Editing a minibinder against a Heligmosomoides polygyrus protein

The target was the OB_NTP_bind domain-containing protein of Heligmosomoides polygyrus, or possibly one domain of it.

Target sequence: LFPPREPQRDSYSVFGAKFTSVVLEDLQENAVSPQAIENIAALHRSIKALKTKTGRSFSDVCVRTADGCTLHPLAYAFEDEDPVLSAQFLLRYPNLVFSDLVVDNALVFGGVVMQESKKDKNGNGPIESARAVRVFYLLEQSDEAERFAARAESM

Starting binder: QFVDVDMKEYDRELEKAQKSKYYKDIEKELKENGEKELLKILKRLVKKIVMFQLVIKILKKNN

Backbone model:
């Protein structure tokens, strides 16, 4: 029920593309509970179905490869046939470092509470709860992408 | 905006990621605990991470 927070520095043109984000915040409960994850997956589907006033959708303004729109890895979790399990994987391994590849959960989870007994020496470990989840969308740099981003952010 | 990812580079980066210590440690943990569904998720997710990083790399070079 909370409005999305404004996009932070990620709304700027970084790497010749525009990142936008939609924030789900639950001040009373856990934003990463199984029910909250289902709600985020539903929101993700609504954002992909969103149309601007000129009839442009996510597929019209996303950064594409031959496989379709490029999604941030967290957004792929919400497209999985079991989004709860997929998100729970990311909560268990919130900082994924595969050689030169780094997924940093500081960009996607806010107000994190970790399981104290399972944290490693760097403070990494399974997330117990969070107050917010940020879902990022990689858009082209265009006026239509900006209009799409504004609509998504106001949902 | 189309980003043409070199699939030979993708295959190389995916192999590097899957051979990394961190990936192997997670893979071992999931296998030892019998968590077959999470193992499938790990395998799908690493592919998406590699693709995403290559897209970002190309976008950075083009600007």
């Amino acid at each position: 029920l909370f409005p999305p927070r404004e996009p932070q520095r990620d709304s700027y043109s970084v790497f010749g593309a525009k990142f936008t984000s939609v924030v789900l915040e639950d001040l009373q409960e856990n934003a990463v509970s199984p029910q909250a994850i289902e709600n985020i997956a539903a929101l993700h589907r609504s954002i992909k179905a969103l149309k601007t006033k000129t009839g442009r959708s996510f597929s019209d303004v996303c950064v594409r490869t031959a496989d379709g729109c490029t999604l941030h890895p967290l957004a792929y979790a919400f497209e999985d046939e079991d989004p709860v399990l997929s998100a729970q994987f990311l909560l268990r391994y919130p900082n994924l470092v595969f050689s030169d590849l780094v997924v940093d959960n500081a960009l996607v989870f806010g107000g994190v509470v970790m399981q104290e007994s399972k944290k490693d020496k760097n403070g990494n470990g399974p997330i117990e709860s969070a107050r917010a989840v940020r879902v990022f969308y990689l858009l082209e740099q265009s006026d239509e992408a900006e209009r799409f981003a504004a609509r998504a952010e106001s949902m | 905006q189309f980003v043409d990812v070199d699939m030979k580079e993708y295959d190389r980066e995916l192999e590097k990621a899957q051979k990394s210590k961190y990936y192997k440690d997670i893979e071992k943990e999931l296998k030892e605990n019998g968590e077959k569904e999470l193992l499938k998720i790990l395998k799908r997710l690493v592919k998406k991470i590699v693709m995403f990083q290559l897209v970002i790399k190309i976008l950075k070079k083009n600007n």

None of these binders was made or tested, so every structure and outcome is a prediction.

1. The first round tried I26M/E29K/L30I in the binder's second helix. I26 lay against target F89 and Y93, E29 formed a salt bridge with target R92 and a hydrogen bond with Y93, and L30 grazed the same patch. So edited, the binder was predicted to bind about as strongly, and the start remained the working design. M26 also reached target L96, I30 stayed marginal, and K29 made no steady contact. Either the methionine compensated or E29's polar contacts counted for little.

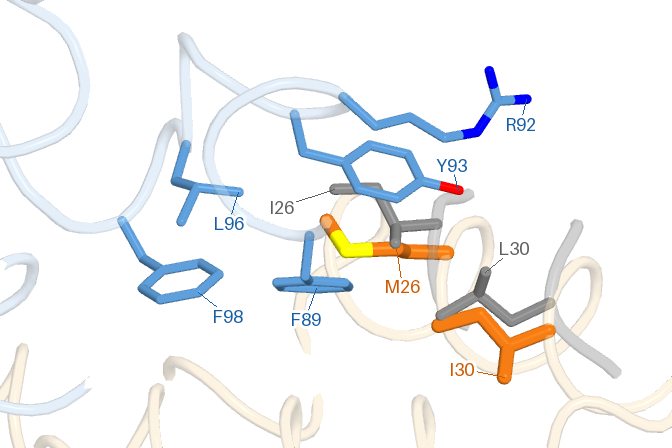
I26M and L30I near target F89, Y93 and L96, with old side chains gray, new ones orange and target residues blue. Each close-up shows one of several predicted models, with close polar atoms joined by dashes; some don't hold up in repeat predictions, and the text doesn't count them.

2. R44K/V50I changed the third helix, where R44 paired with target D80 and V50 brushed target L101. The modelled complex was more stable, and both edits were kept. K44 preserved the salt bridge and also leaned on target Y76, while I50 had no steady partner. Farther along, binder L59 met target L138 and binder N63 hydrogen-bonded to the backbone of target G16, so the helix may have seated better.

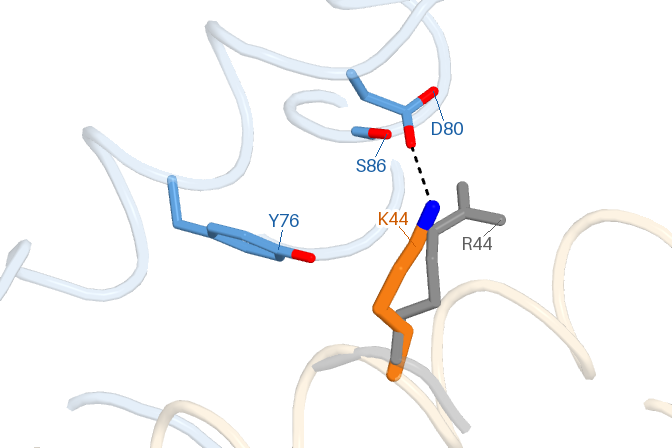
R44K with target Y76, D80 and S86.

3. Next came A17F/Q18E/Q53F. Binder A17 and Q18, in the first helix, had no steady contacts, and Q53, in the third, skimmed target L101 and V102. The edits left predicted binding about the same and were set aside. F17 found target L96 and F53 found L101, but binder L59 left target L138, perhaps offsetting the added hydrophobic contact.

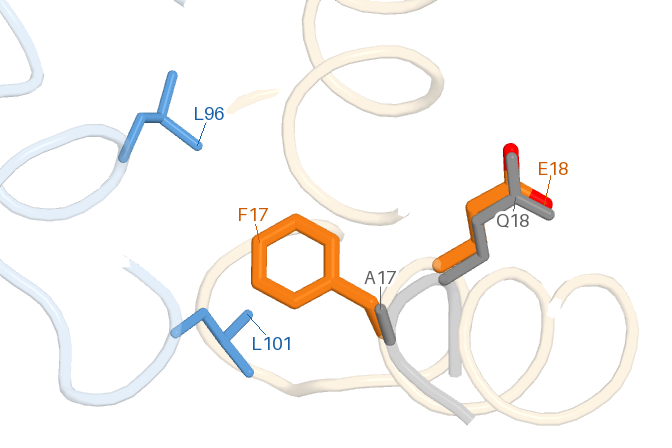
A17F and Q18E, with target L96 and L101.

4. I49T/V55K replaced third-helix residues that lay on the target, I49 against P73, L96, V97 and L101, and V55 against T70. This binder was expected to bind less strongly and was dropped. K55 gained a salt bridge to target D67 and hydrogen bonds to the G68 and C69 backbone, but T49 touched only target L96 and F98. Exposed polar contacts probably could not repay the loss of hydrophobic packing.

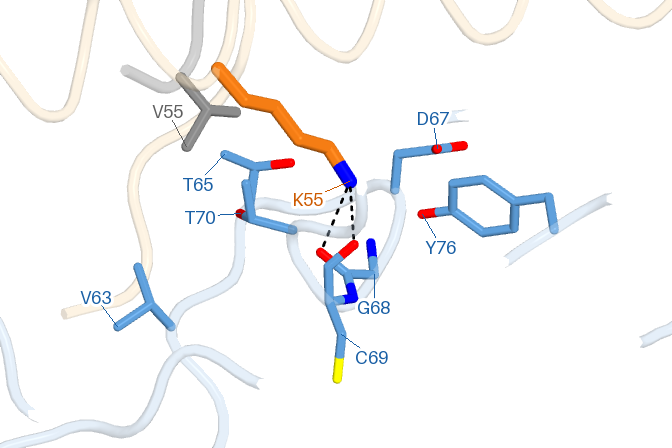
V55K with target T65, D67, G68, C69 and T70.

5. F2Y/I50V altered F2, which lay along target R64, T65 and A66, and reversed the earlier edit at the noncontacting position 50. The complex was computed to be about as stable, so the working design stood. Y2 made the same contacts and V50 made none. This hinted that R44K had mattered more in round 2, although F2Y clouded the comparison.

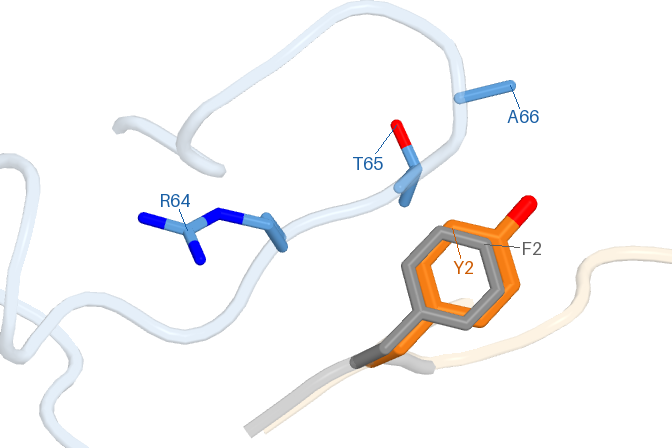
F2Y with target R64, T65 and A66.

6. F52W/K60F/N63L addressed the binder's C-terminal portion. F52 sat against target T70, L71, H72, P73 and V102, K60 touched target F15, and N63 bonded to the G16 backbone. Predicted binding hardly moved, and nothing was kept. W52 held the T70–P73 stretch and traded V102 for L138, while F60 and L63 both touched F15. The site around 52 apparently accommodated a larger aromatic ring.

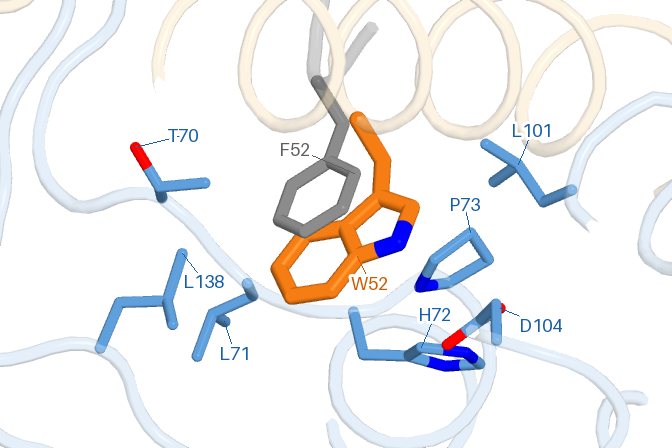
F52W with target T70, L71, H72, P73 and L138.

7. E37R/L45I/L59F ran along the third helix. E37 grazed target L85, L45 rested on target Y76, F89 and L90, and L59 on target A17 and L138. The binder was predicted to hold about as tightly, and the edits were not adopted. R37 paired with target D80 and E81, I45 exchanged F89 for P73, and F59 exchanged L138 for V63. Binder E29 lost its bridge to target R92, so gains and losses may have balanced.

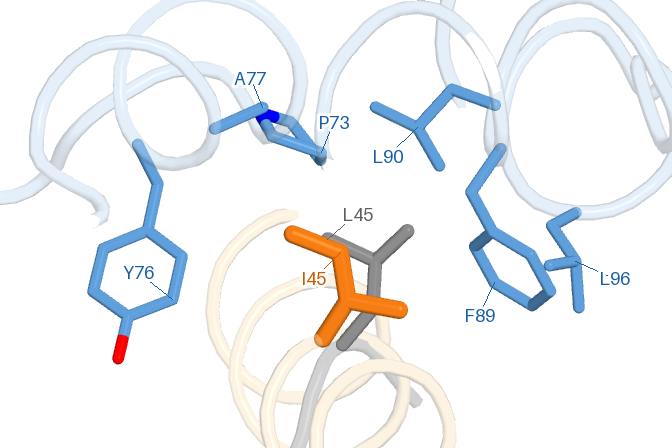
L45I with target P73, Y76, F89 and L90.

8. In Q1L/F52H, the edited residues were Q1, hydrogen-bonded through its backbone to target R64 and E140, and F52, on target T70–P73 and V102. The modelled complex was far less stable, and the pair was discarded. L1 kept those bonds, but H52 touched only P73. The smaller, more polar ring was the likelier cause, since it covered little of a site that had accepted tryptophan.

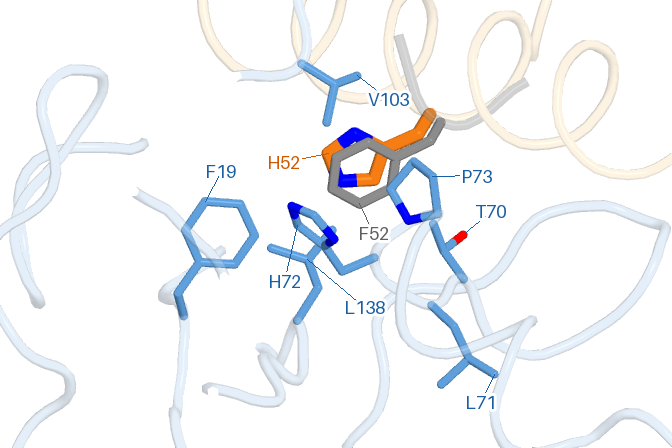
F52H with target T70, L71, H72 and P73.

9. Y22N/E29M returned to the second helix, where Y22 lay on target N95 and L96 and E29 engaged target R92 and Y93. The edits weakened predicted binding and were dropped. N22 offered only a hydrogen bond to the N95 backbone, and M29 simply leaned on Y93. Since losing E29 had been tolerated in round 1, suspicion fell on the missing tyrosine ring.

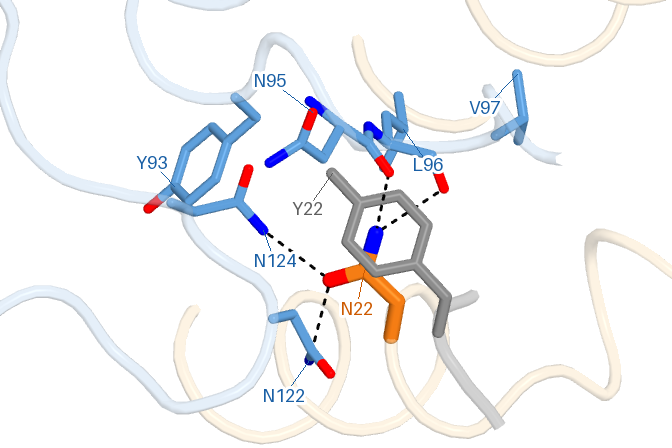
Y22N with target Y93, N95, L96 and V97.

10. K8D/L42Q/Q53F combined a noncontacting first-helix position with L42, on target F89, and Q53, at the fringe of target L101 and V102. This binder was expected to bind more strongly and became the working design. D8 stayed off the target, Q42 still touched F89, and F53 settled on V102. Binder L45 added target A77 and F52 added L138, though E29's salt bridge went. Closer third-helix packing was a plausible reason, but no single edit could be credited.

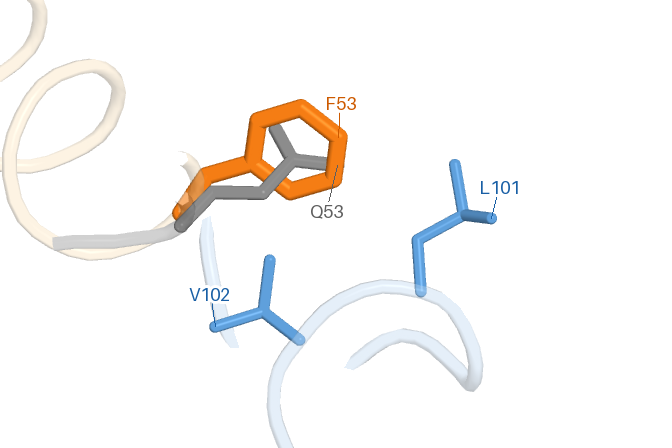
Q53F with target L101 and V102.

11. E35V/L38N/M51A changed the loop residue E35, paired with target R92, and the third helix's L38, on target L85 and F89, and M51, which grazed target T65 and D67. The computed complex was less stable, and the set was rejected. V35 and A51 made no steady contact, and N38 kept only F89. Losing the charge pair, the hydrophobic cover on L85, or both could have explained it.

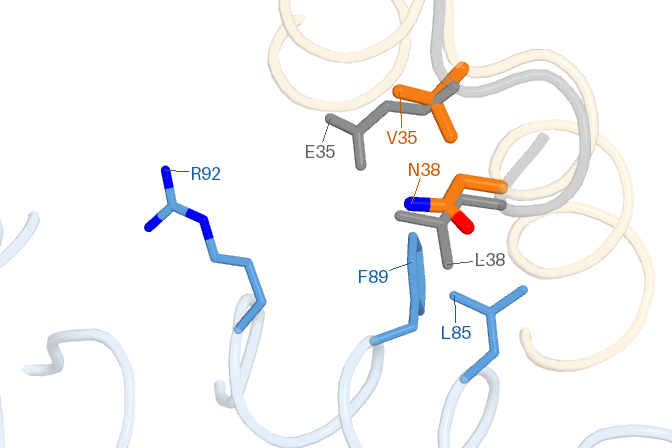
L38N and E35V with target L85, F89 and R92.

12. Q1E/N63D made both end residues acidic. Q1 bonded to target R64 and E140, and N63 lay on target A17 and K18, bonding to the G16 and K18 backbone. Predicted binding was essentially unchanged, and the working design stayed. E1 retained its bonds, as expected of backbone contacts, whereas D63 only brushed target Y12 and G16. The C-terminal hydrogen bonds seemed dispensable.

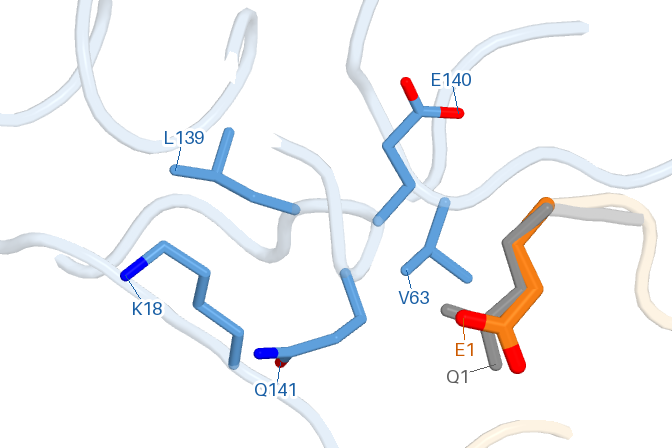
Q1E with target V63, L139, E140 and Q141.

13. E29T/E35V replaced E29, hydrogen-bonded to target Y93, and E35, bridged to target R92. The binder was predicted to bind far less strongly, and neither edit was kept. T29 and V35 scarcely reached those partners, and binder Y22 slid from target N95 toward V97 and F98. Leaving R92 without an acidic partner probably hurt, as in round 11, and losing the Y93 bond too may have deepened the cost.

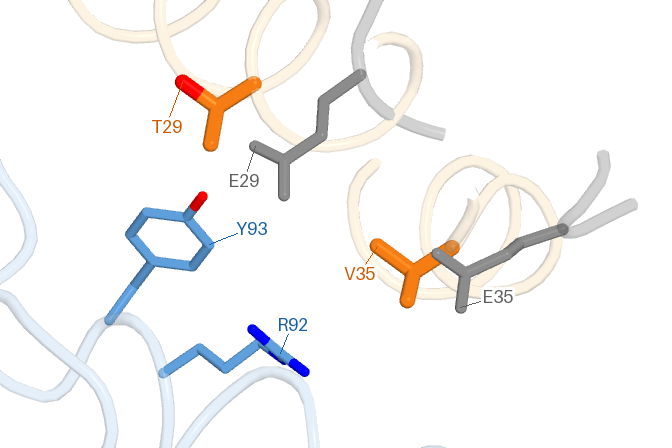
E29T and E35V with target R92 and Y93.

14. I41A/I56Q changed third-helix isoleucines, I41 against target L85, S86 and F89, and I56 against target F15. The modelled complex was much less stable, and the pair was dropped. A41 reached only F89, and Q56 left F15 to graze target S11 and V14. Both edits gave up hydrophobic contact, and either could have dominated.

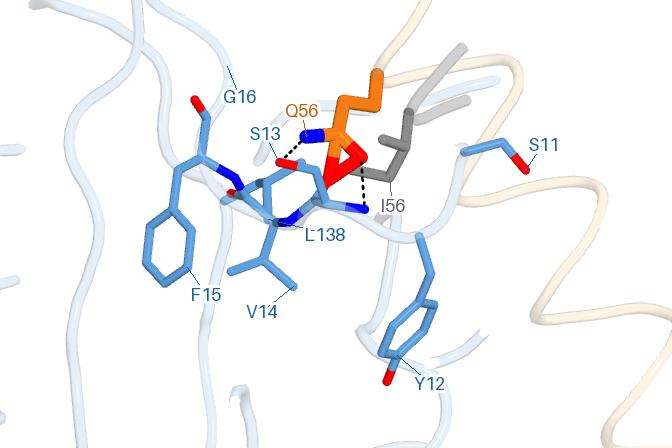
I56Q with target S11, V14 and F15.

15. Y22H/L45M involved Y22, on target N95 and L96, and L45, on target Y76, A77, F89 and L90. The edits worsened predicted binding and were not retained. H22 kept L96 and bonded to the target V97 backbone, and M45 traded Y76 and A77 for P73. Binder I26 and I49 both came off L96. As with Y22N, a backbone hydrogen bond seemed a poor substitute for the larger ring, though M45 may have contributed.

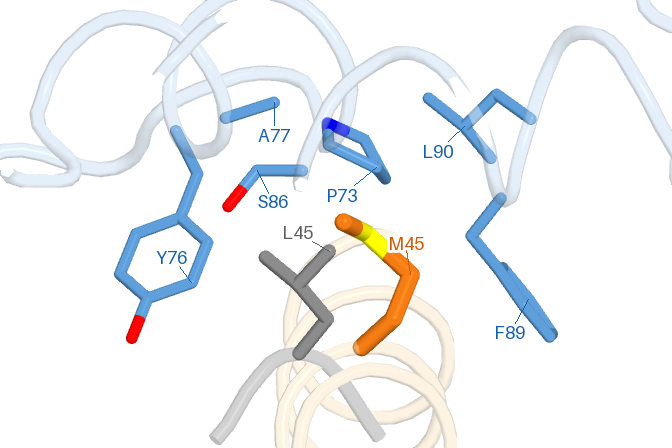
L45M with target P73, Y76, A77, F89 and L90.

16. I41E/F52L revisited I41, on target L85, S86 and F89, and F52, now on target F15, L71, H72, P73 and L138. This binder was expected to bind far less strongly and was discarded. E41 touched only S86 and brought its negative charge close to target D80, while L52 held just H72 and P73. Charge repulsion and an underfilled aromatic site were both likely causes.

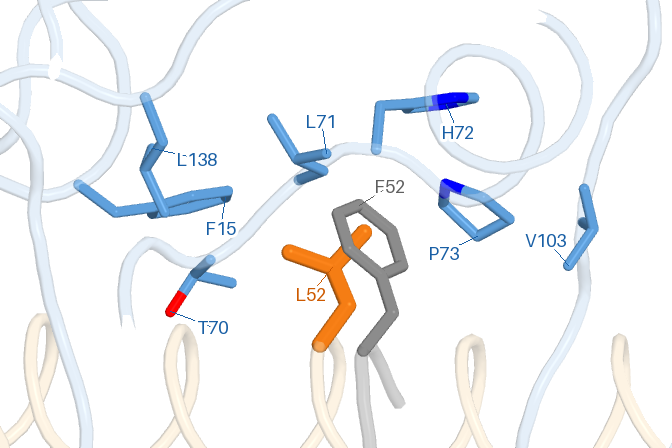
F52L with target F15, L71, H72, P73 and L138.

17. Q1K/K44D changed Q1, bonded to target R64 and E140, and K44, paired with target D80. The computed complex was far less stable, so the working design stood. K1 kept the R64 backbone bond but lost E140, and D44 made no steady contact. Putting an acid where D80 had enjoyed a basic partner was the more obvious liability, although the edits were not separated.

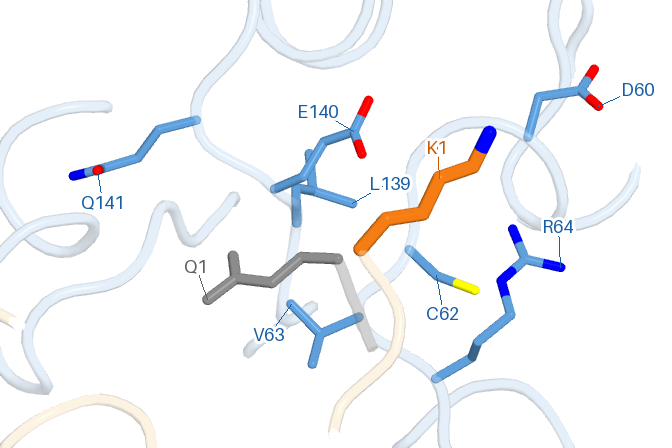
Q1K with target V63, R64 and E140.

18. A17F/Q18E retried the first-helix positions, neither of which had a steady target contact. The pair improved predicted binding and entered the working design. F17 lay against target L96, E18 stayed free, and binder L59 gained target F19. Extra hydrophobic cover on L96 was a reasonable explanation. However, these edits with Q53F had been neutral in round 3, before K8D/L42Q, and the contacts did not explain that dependence on background.

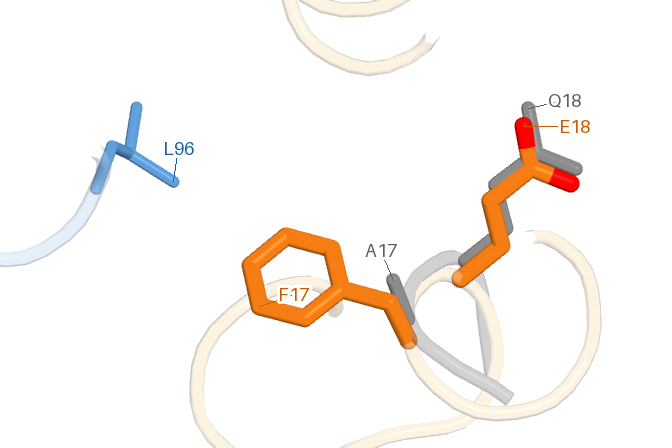
A17F and Q18E with target L96.

19. L30Y/F53M changed L30, in the second helix against target Y93, and F53, in the third against target V102. The binder was predicted to bind far less strongly, and the edits were dropped. Y30 only skimmed its neighbors, while M53 moved onto target F98, L101 and V103. Binder F17 and I26 both lost target L96, suggesting that the edits had displaced the packing there.

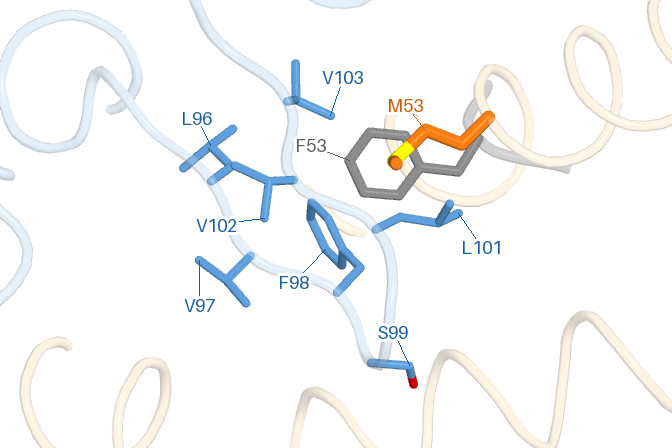
F53M with target F98, L101, V102 and V103.

The best design overall came from round 18 and carried K8D/A17F/Q18E/L42Q/R44K/V50I/Q53F. It was predicted to bind far better than the start, with a confidently modelled interface.

Final binder: QFVDVDMDEYDRELEKFEKSKYYKDIEKELKENGEKELLKIQKKLVKKIIMFFLVIKILKKNN

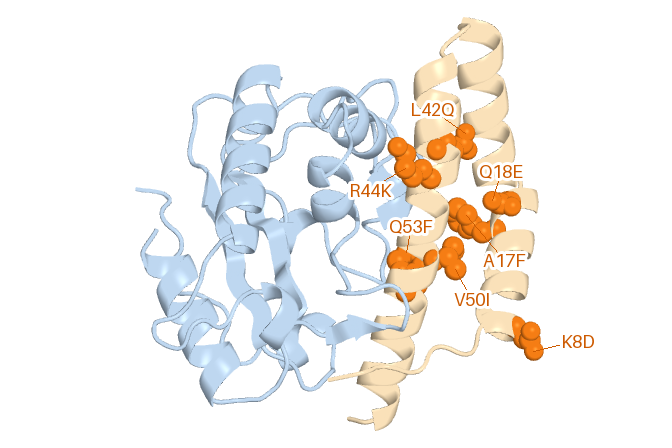
The whole final complex, with the target pale blue, the binder pale orange and side chains that differ from the start as orange spheres.

The predictions favored a hydrophobic face on the binder's third helix. Position 52 suited a large aromatic, phenylalanine or tryptophan, against target T70–P73. Aliphatic side chains suited binder 38 and 41 on target L85 and F89, 45 on Y76 and L90, 49 on P73 and L96, and 56 on F15. The favored design also gathered binder F17, Y22 and I26 around target L96 and placed F53 on target V102.

Among polar contacts, the predictions favored lysine at binder 44 for target D80 and glutamate at 35 for target R92. The binder's N-terminus attached largely through backbone hydrogen bonds to target R64, and its last residue tolerated change. The things to avoid were smaller or more polar side chains at 22, 38, 41, 49, 52 and 56, acids at 41 or 44 near target D80, an unpaired target R92, and edits that loosened the packing on target L96. Because edits came in groups, these preferences remained inferences for each individual position.